# An antibody Fv on the helices and loops of PPT2

The surface covered by this antibody Fv lay on human lysosomal thioesterase PPT2. It was a patch of helices and loops, with aromatic and aliphatic side chains bordered by charged and polar ones. Every structure and binding outcome described here was computed, and none was measured.

Target sequence: SYKPVIVVHGLFDSSYSFRHLLEYINETHPGTVVTVLDLFDGRESLRPLWEQVQGFREAVVPIMAKAPQGVHLICYSQGGLVCRALLSVMDDHNVDSFISLSSPQMGQYGDTDYLKWLFPTSMRSNLYRICYSPWGQEFSICNYWHDPHHDDLYLNASSFLALINGERDHPNATVWRKNFLRVGHLVLIGGPDDGVITPWQSSFFGFYDANETVLEMEEQLVYLRDSFGLKTLLARGAIVRCPMAGISHTAWHSNRTLYETCIEPWLS

Starting design: VH: QVQLVQSGAEVKKPGSSVKVSCKASGGTFSSYAISWVRQAPGQGLEYLGYIIPIFGTANYNEKFKGRVTITADKSTSTAYMELSSLRSEDTAVYYCARADYDFWSGYFDYWGQGTMVTVSS VL: DVVMTQSPLSLPVTLGQPASISCRSSQSLVYSDGNTYLNWFQQRPGQSPRRLIYKVSNRDSGVPDRFSGSGSGTDFTLKISRVEAEDVGVYYCMQGTHWPYTFGQGTKLEIK

Computed backbone of the complex, before any changes:
């Protein structure tokens, strides 16, 4: 039988968004137990990411306990950051495949279609003023906002991303790295036509330098220092990169070709 | 010059709700936190919560979560605080205050004039 | 919640004399960015609070030189070098580092 699959949704999202993904899994892996976690839905997805990590941790423990041979995670958008933090904080997780579905793994620096109805004008050049403060860090988007023109503020004020990336010292960093390295495979999915994740290469641990030139994963300091295990995972052959053009942000979990190409092979 | 102008005093019965408005002028509304603080007669200040209007959602003091709703209307530069299931203990002056998002300036640089809410049977 | 404790709660002062108000927090107010989000507010009788000091020691615009703030970590002080009649009111410290943000009990300053 197939390992159970746990699905974690993104910003302003809910479990219903994954109905097509559930259909695809049922067709190709009949009998697979799939749990789409129904926590922090809609506007609750703006809660601090550490609060979300704690809530999702509590939900996954019984599922993992019932599946001693392992589980898979499929984590969409903001959910991919929640999942990466879960893998870091859980010393007893049994995750085989961590499938990161268009997630802003190195941060976000761009307006999004979801945010335009909240923000009537472009906010990306000004959001650092809000986000890099204690009151701004109480909101999830600020937890992974990464303004390349104010990197000093990011490094000092980020309560989440700078910590799980090992960009700022934390007493648990060594333990977090050890825990994350227990994953069997890291499957990175994203593409240039996403329209929301900015830069789209954040889904592959790339990000802007100060000139807004994208540096790829292997050029990032966190990779070179192996801060949370990326270099180690790559050397093991455990990182799978699956870029796909032509898919918008809301379509990643409802595109059959993407599923068959990038997800299905990793649901053993 | 930034000004925060609140709605007028209200007299309410226990069990009802009150909605206090706070209109901002003289500055950018959407990028500032708008906080709600109350002061019972003869008492100190108590923080209810705040909203950053560009996110469209609020952060609540857990003590009041479930009874307080804080919202913002960017088109009118107005924040609202609604307190439900009113009790006599909710009698207080309710203030809105702006948090300056510049990292050098800190909290509550401007305050509204206050709105007295009296809860009596 | 972070408890903010002011001392004294009542402060009668002779005009022209100095005044000092202490504020202590139950945990450090230093945020990860190195800033300490400790503020002081004045509430004159019948008025809304007014910010005097932000981030420990920075006077707000229009606040007289006789007001100064100091401290670090968990211990903070507001000083008035020479009390004037207009200084009558209640003074509050407030921390903005740890949600939920909290105020001290207030110190009522009165002229003897």

HC and LC mark the binder's heavy and light chains, each numbered sequentially, and residues without a prefix belong to PPT2. Each variant was compared with its parent, the best design up to that point.

## Trp135 and its surroundings

In the presence of HC Y50M + HC Y107V, predicted binding was greatly diminished, and the parent was kept. Both tyrosines had rested against Trp135, with HC Tyr50 also hydrogen-bonding to its backbone and touching Phe139. Methionine could not reproduce that ring or hydroxyl, a plausible cost, but the variant could not be placed reliably enough to read its contacts.

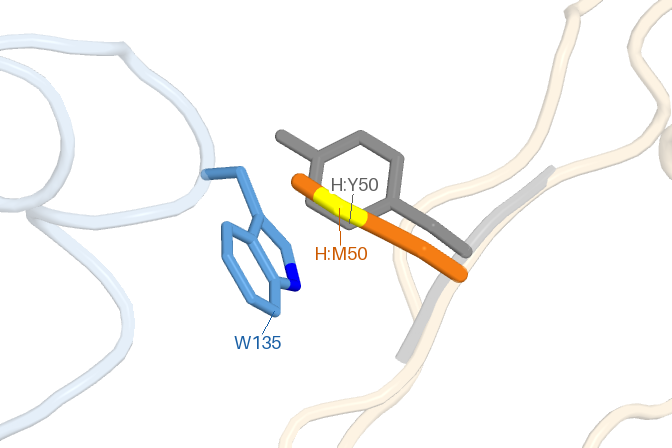
HC Y50M beside Trp135, with the old binder laid onto the new pose, the old side chain gray, the new one orange and the target blue. Each close-up shows one of several predicted models, with close polar atoms joined by dashes; the discussion ignores those that don't recur across predictions.

Against the parent, HC A99V + HC G106Y + LC S32R was predicted to bind more weakly and was dropped. HC Val99 reached Trp135, while HC Tyr106 met Ser133 and Pro134 and hydrogen-bonded to the Tyr132 backbone. LC Arg32 gave up serine's bond to the Asn156 backbone and approached the like-charged Arg168. HC Ile52 and HC Tyr107 lost Trp135. These mixed changes singled out no one cause.

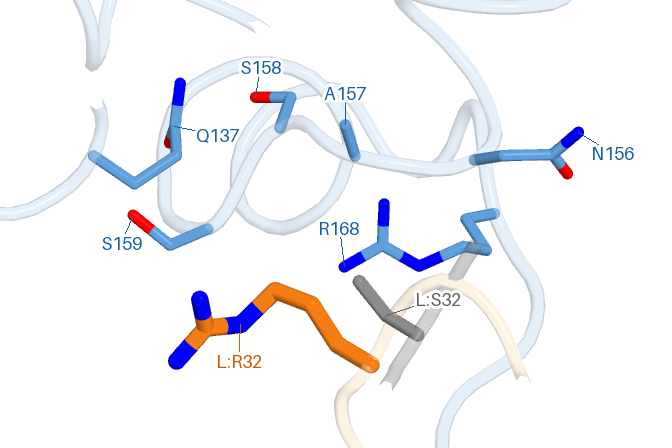
LC S32R near Asn156, Ala157, Ser159 and Arg168.

In the HC S31D + HC D102Y variant, the modelled interaction was severely weakened, so the parent remained. HC Ser31 had made no steady contact, and HC Asp102 had only grazed Arg129. Such sparse contacts did not explain the loss, and the variant's placement was too uncertain to interpret.

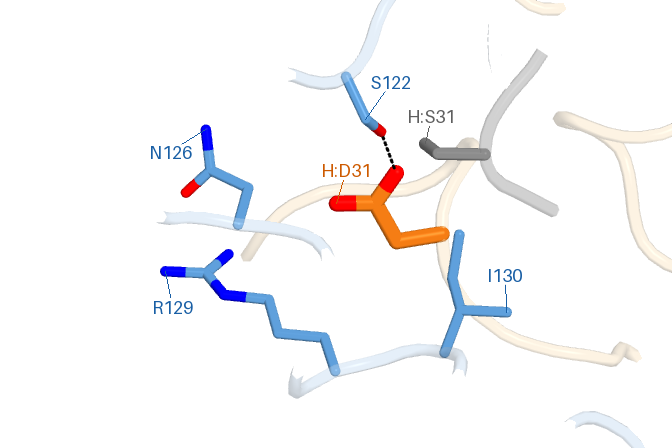
HC S31D with Ser122, Asn126, Arg129 and Ile130.

## The Glu138 and Phe139 flank

On prediction, HC T57A + LC Y101R seemed to help binding, and this variant became the parent. LC Arg101 lost tyrosine's hydrogen bond to the Trp135 backbone but stayed against that residue and formed a salt bridge with Glu138, which also gained a hydrogen bond from HC Tyr50. HC Ala57 kept Phe139 and released Leu46. Arginine's long stem and charged tip probably suited the neighbouring ring and acid, although neither mutation was tested alone.

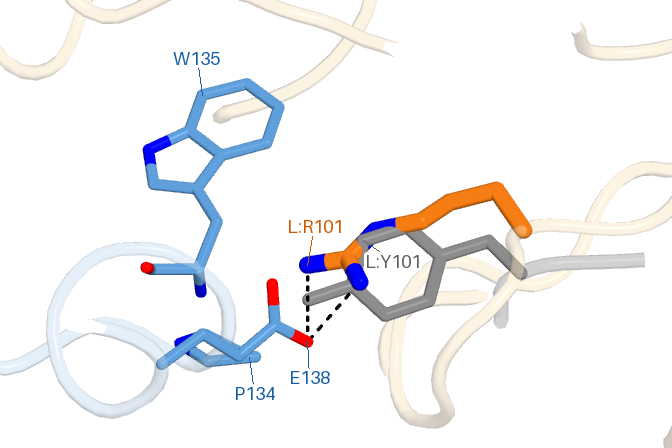
LC Y101R beside Pro134, Trp135 and Glu138.

## The Arg129–Trp135 stretch and the Asn156 rim

With HC Y101F + HC G106Y + LC S32R present, predicted binding appeared unaffected, and the parent stood. HC Phe101 retained Arg129, Ile130 and Trp135, suggesting that the hydroxyl was dispensable. HC Tyr106 added contacts from Ser133 to Trp135, while LC Arg32 lost the Asn156 bond and sat near Arg168. Gains and losses may have cancelled.

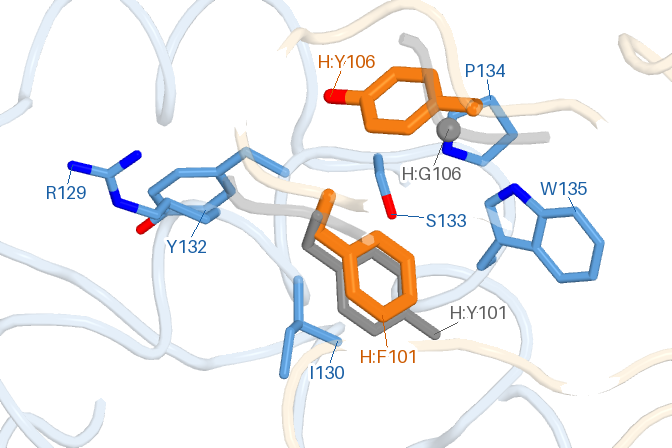
HC Y101F + HC G106Y with Arg129, Ile130, Ser133, Pro134 and Trp135.

HC Y101F + LC S32R was computed to be about equivalent to the parent and was not retained. HC Phe101 held Ile130 and Trp135 but left Arg129. LC Arg32 hydrogen-bonded to the backbone of Ala157 in place of Asn156, possibly an even exchange.

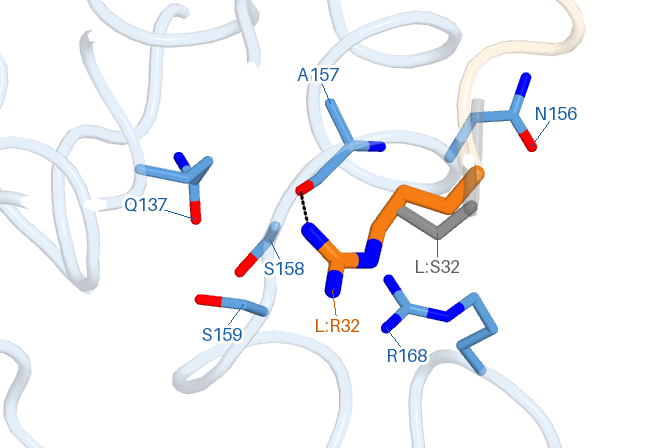
LC S32R with Asn156, Ala157, Ser159 and Arg168.

In the HC G106Y + LC N58D variant, the predicted interaction was preserved, and the parent was unchanged. Where glycine had made no steady contact, HC Tyr106 touched Ser133 and hydrogen-bonded through its backbone to Trp135, but LC Tyr31 lost Ser133. LC position 58 made no lasting contact before or after. Filling this space brought no evident net gain here.

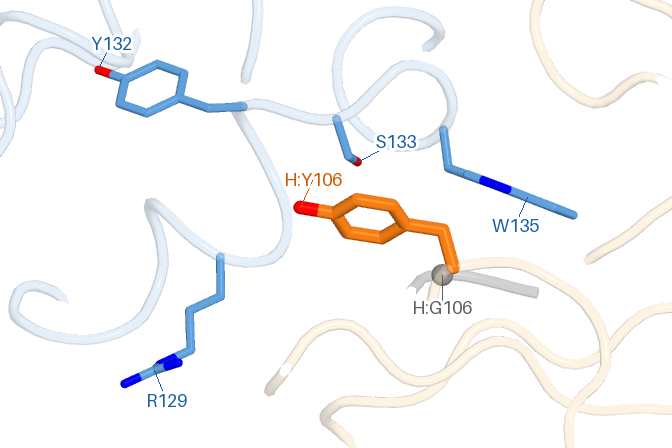
HC G106Y near Arg129, Tyr132, Ser133 and Trp135.

As modelled, HC A57G + HC A99V + HC Y101F seemed to aid binding, and all three were carried forward. HC Val99 pressed against Trp135, which alanine had only brushed, and HC Phe101 added Ser133 to the contacts tyrosine had made. HC Gly57 largely withdrew from Phe139. Closer nonpolar packing around Trp135 was a plausible explanation, but the gain belonged to the combination.

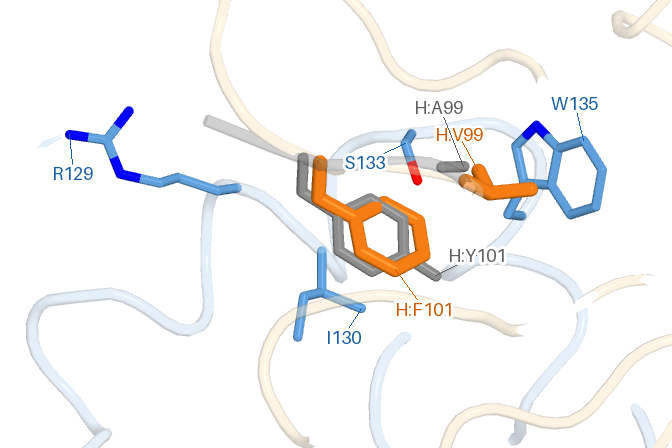
HC Y101F + HC A99V with Arg129, Ile130, Ser133 and Trp135.

In the presence of LC S32R alone, computed binding appeared unaffected, and serine was kept. The hydrogen bond again moved from the Asn156 backbone to that of Ala157, and arginine lay against Ala157 and Ser159. Repulsion from nearby Arg168 may have offset the added contact.

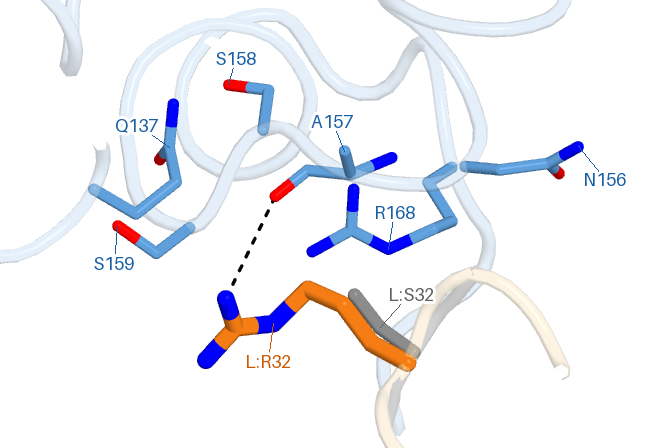
LC S32R beside Asn156, Ala157, Ser159 and Arg168.

Compared with the parent, HC Y107V was predicted to be roughly equivalent and was not adopted. Valine still touched Trp135, so a ring seemed unnecessary here. This pointed to HC Y50M as the likelier cause of the earlier severe loss, although the parent had since changed.

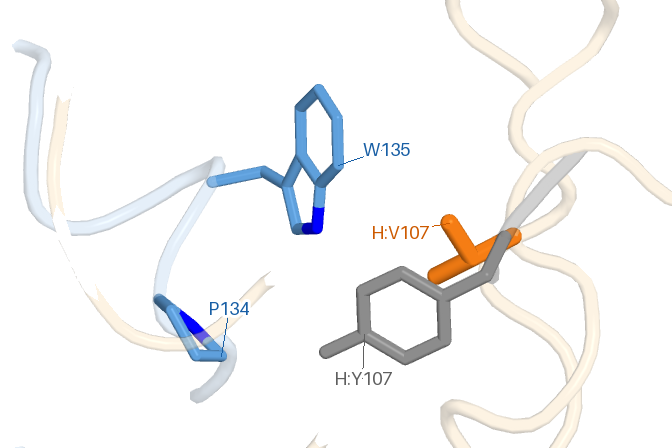
HC Y107V beside Pro134 and Trp135.

In the HC G106Y + LC N39Y variant, the modelled interaction was weakened, and the pair was discarded. HC Tyr106 reached Ser133 and Trp135, but HC Tyr50 and HC Phe108 lost their packing against Trp135. LC Tyr39, like the asparagine before it, made no steady target contact. Because HC G106Y had been tolerated in other combinations, the added bulk at LC position 39 may have disturbed the site indirectly.

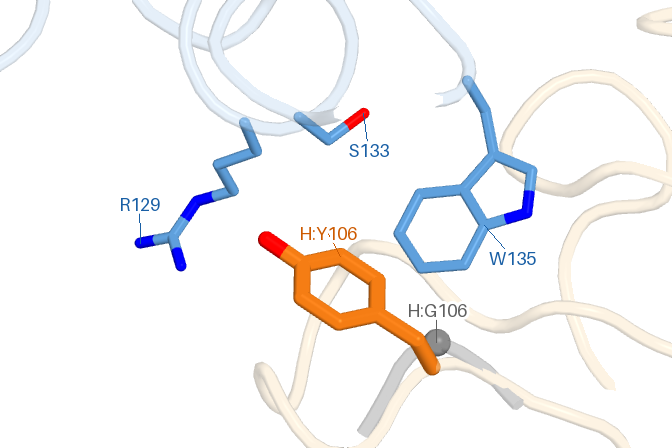
HC G106Y with Arg129, Ser133 and Trp135.

By computation, HC D102E + HC G106Y + LC Y31W seemed to help binding, giving a new parent. LC Trp31 kept tyrosine's contacts with Ser133 and Pro134 and extended to Tyr132, Gln137 and Ala157. HC Tyr106 covered Ser133 through Trp135 as HC Tyr107 left Trp135. HC Glu102 hydrogen-bonded to Arg129 through its own backbone, where aspartate had made only glancing contact. The broad rings may together have covered this loop better, though their shares were not separated.

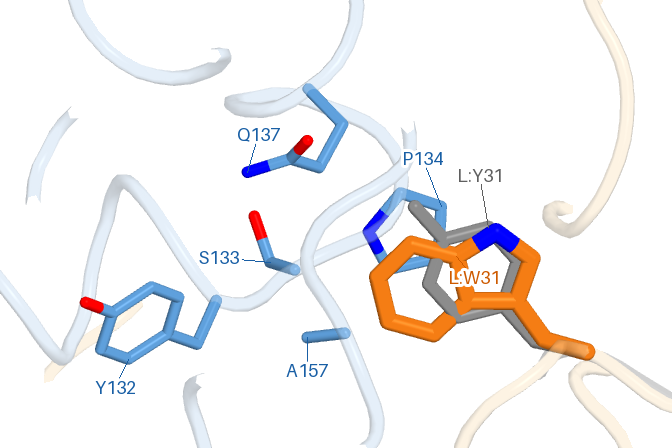
LC Y31W with Tyr132, Ser133, Pro134, Gln137 and Ala157.

## Arg43, Ala157 and the Ser133 loop

With HC G56R + LC S32W + LC D33S present, predicted binding appeared diminished, and the parent was retained. HC Arg56 kept glycine's backbone bond to Arg43 and touched Leu118, but brought its positive charge close to that of Arg43. LC Trp32 traded the Asn156 backbone bond for one to Ala157, and LC Ser33 settled against Asn156. Charge repulsion was a possible cause, but the LC mutations could not be excluded.

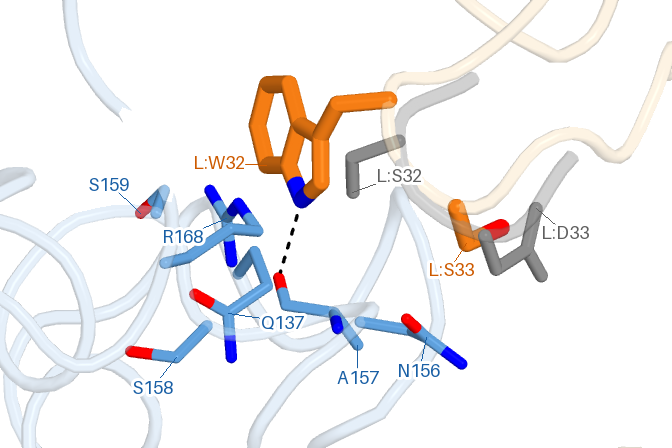
LC S32W + LC D33S near Gln137, Asn156, Ala157 and Ser159.

Set against the parent, HC Y106Q was about equivalent in predicted binding, and tyrosine stayed. Glutamine held Ser133 but lost Pro134 and Trp135. The ring therefore seemed inessential, suggesting that the preceding gain owed more to LC Y31W or HC D102E, or that glutamine filled the space adequately.

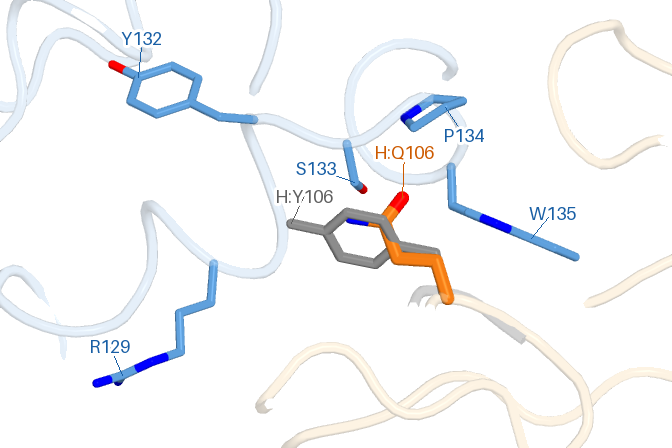
HC Y106Q with Ser133, Pro134 and Trp135.

## The whole interface

The best design was the HC D102E + HC G106Y + LC Y31W variant, which also carried HC T57G + HC A99V + HC Y101F + LC Y101R relative to the start. It was predicted to bind far better than the starting design, with a confidently modelled interface.

Final design: VH: QVQLVQSGAEVKKPGSSVKVSCKASGGTFSSYAISWVRQAPGQGLEYLGYIIPIFGGANYNEKFKGRVTITADKSTSTAYMELSSLRSEDTAVYYCARVDFEFWSYYFDYWGQGTMVTVSS VL: DVVMTQSPLSLPVTLGQPASISCRSSQSLVWSDGNTYLNWFQQRPGQSPRRLIYKVSNRDSGVPDRFSGSGSGTDFTLKISRVEAEDVGVYYCMQGTHWPRTFGQGTKLEIK

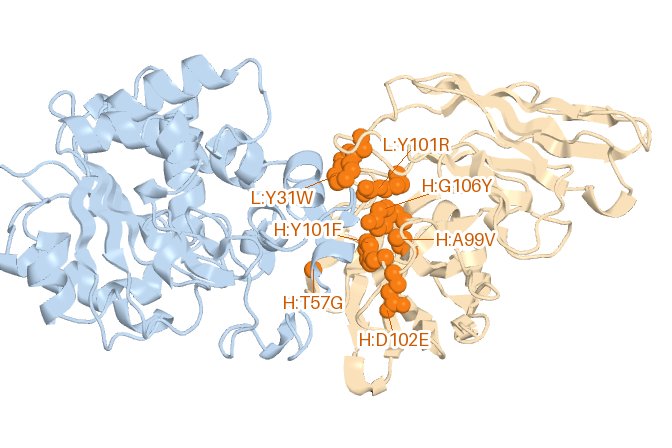
The final complex, with PPT2 pale blue, the binder pale orange and side chains that differ from the start as orange spheres.

The predictions favored enclosing Trp135 with aromatic and compact nonpolar side chains, including HC Tyr50, HC Val99 and HC Phe101, with HC Tyr50 also supplying hydrogen bonds. They favored combinations that placed a positive LC Arg101 beside Glu138 and a broad LC Trp31 over Tyr132 to Pro134. HC Ile52, HC Ile54 and HC Phe55 covered the hydrophobic patch around Phe119, Ile130 and Phe139, but were never varied. HC positions 106 and 107 each tolerated a nonaromatic residue, and arginine offered nothing over serine at LC position 32.

The predictions disfavored combinations that removed HC Tyr50, enlarged LC Asn39 to tyrosine or set an arginine against Arg43, as well as the unexplained HC S31D + HC D102Y pair. Context mattered too: HC A99V and HC G106Y each appeared in both improved and worsened variants, so a new contact had to be judged alongside those lost around it.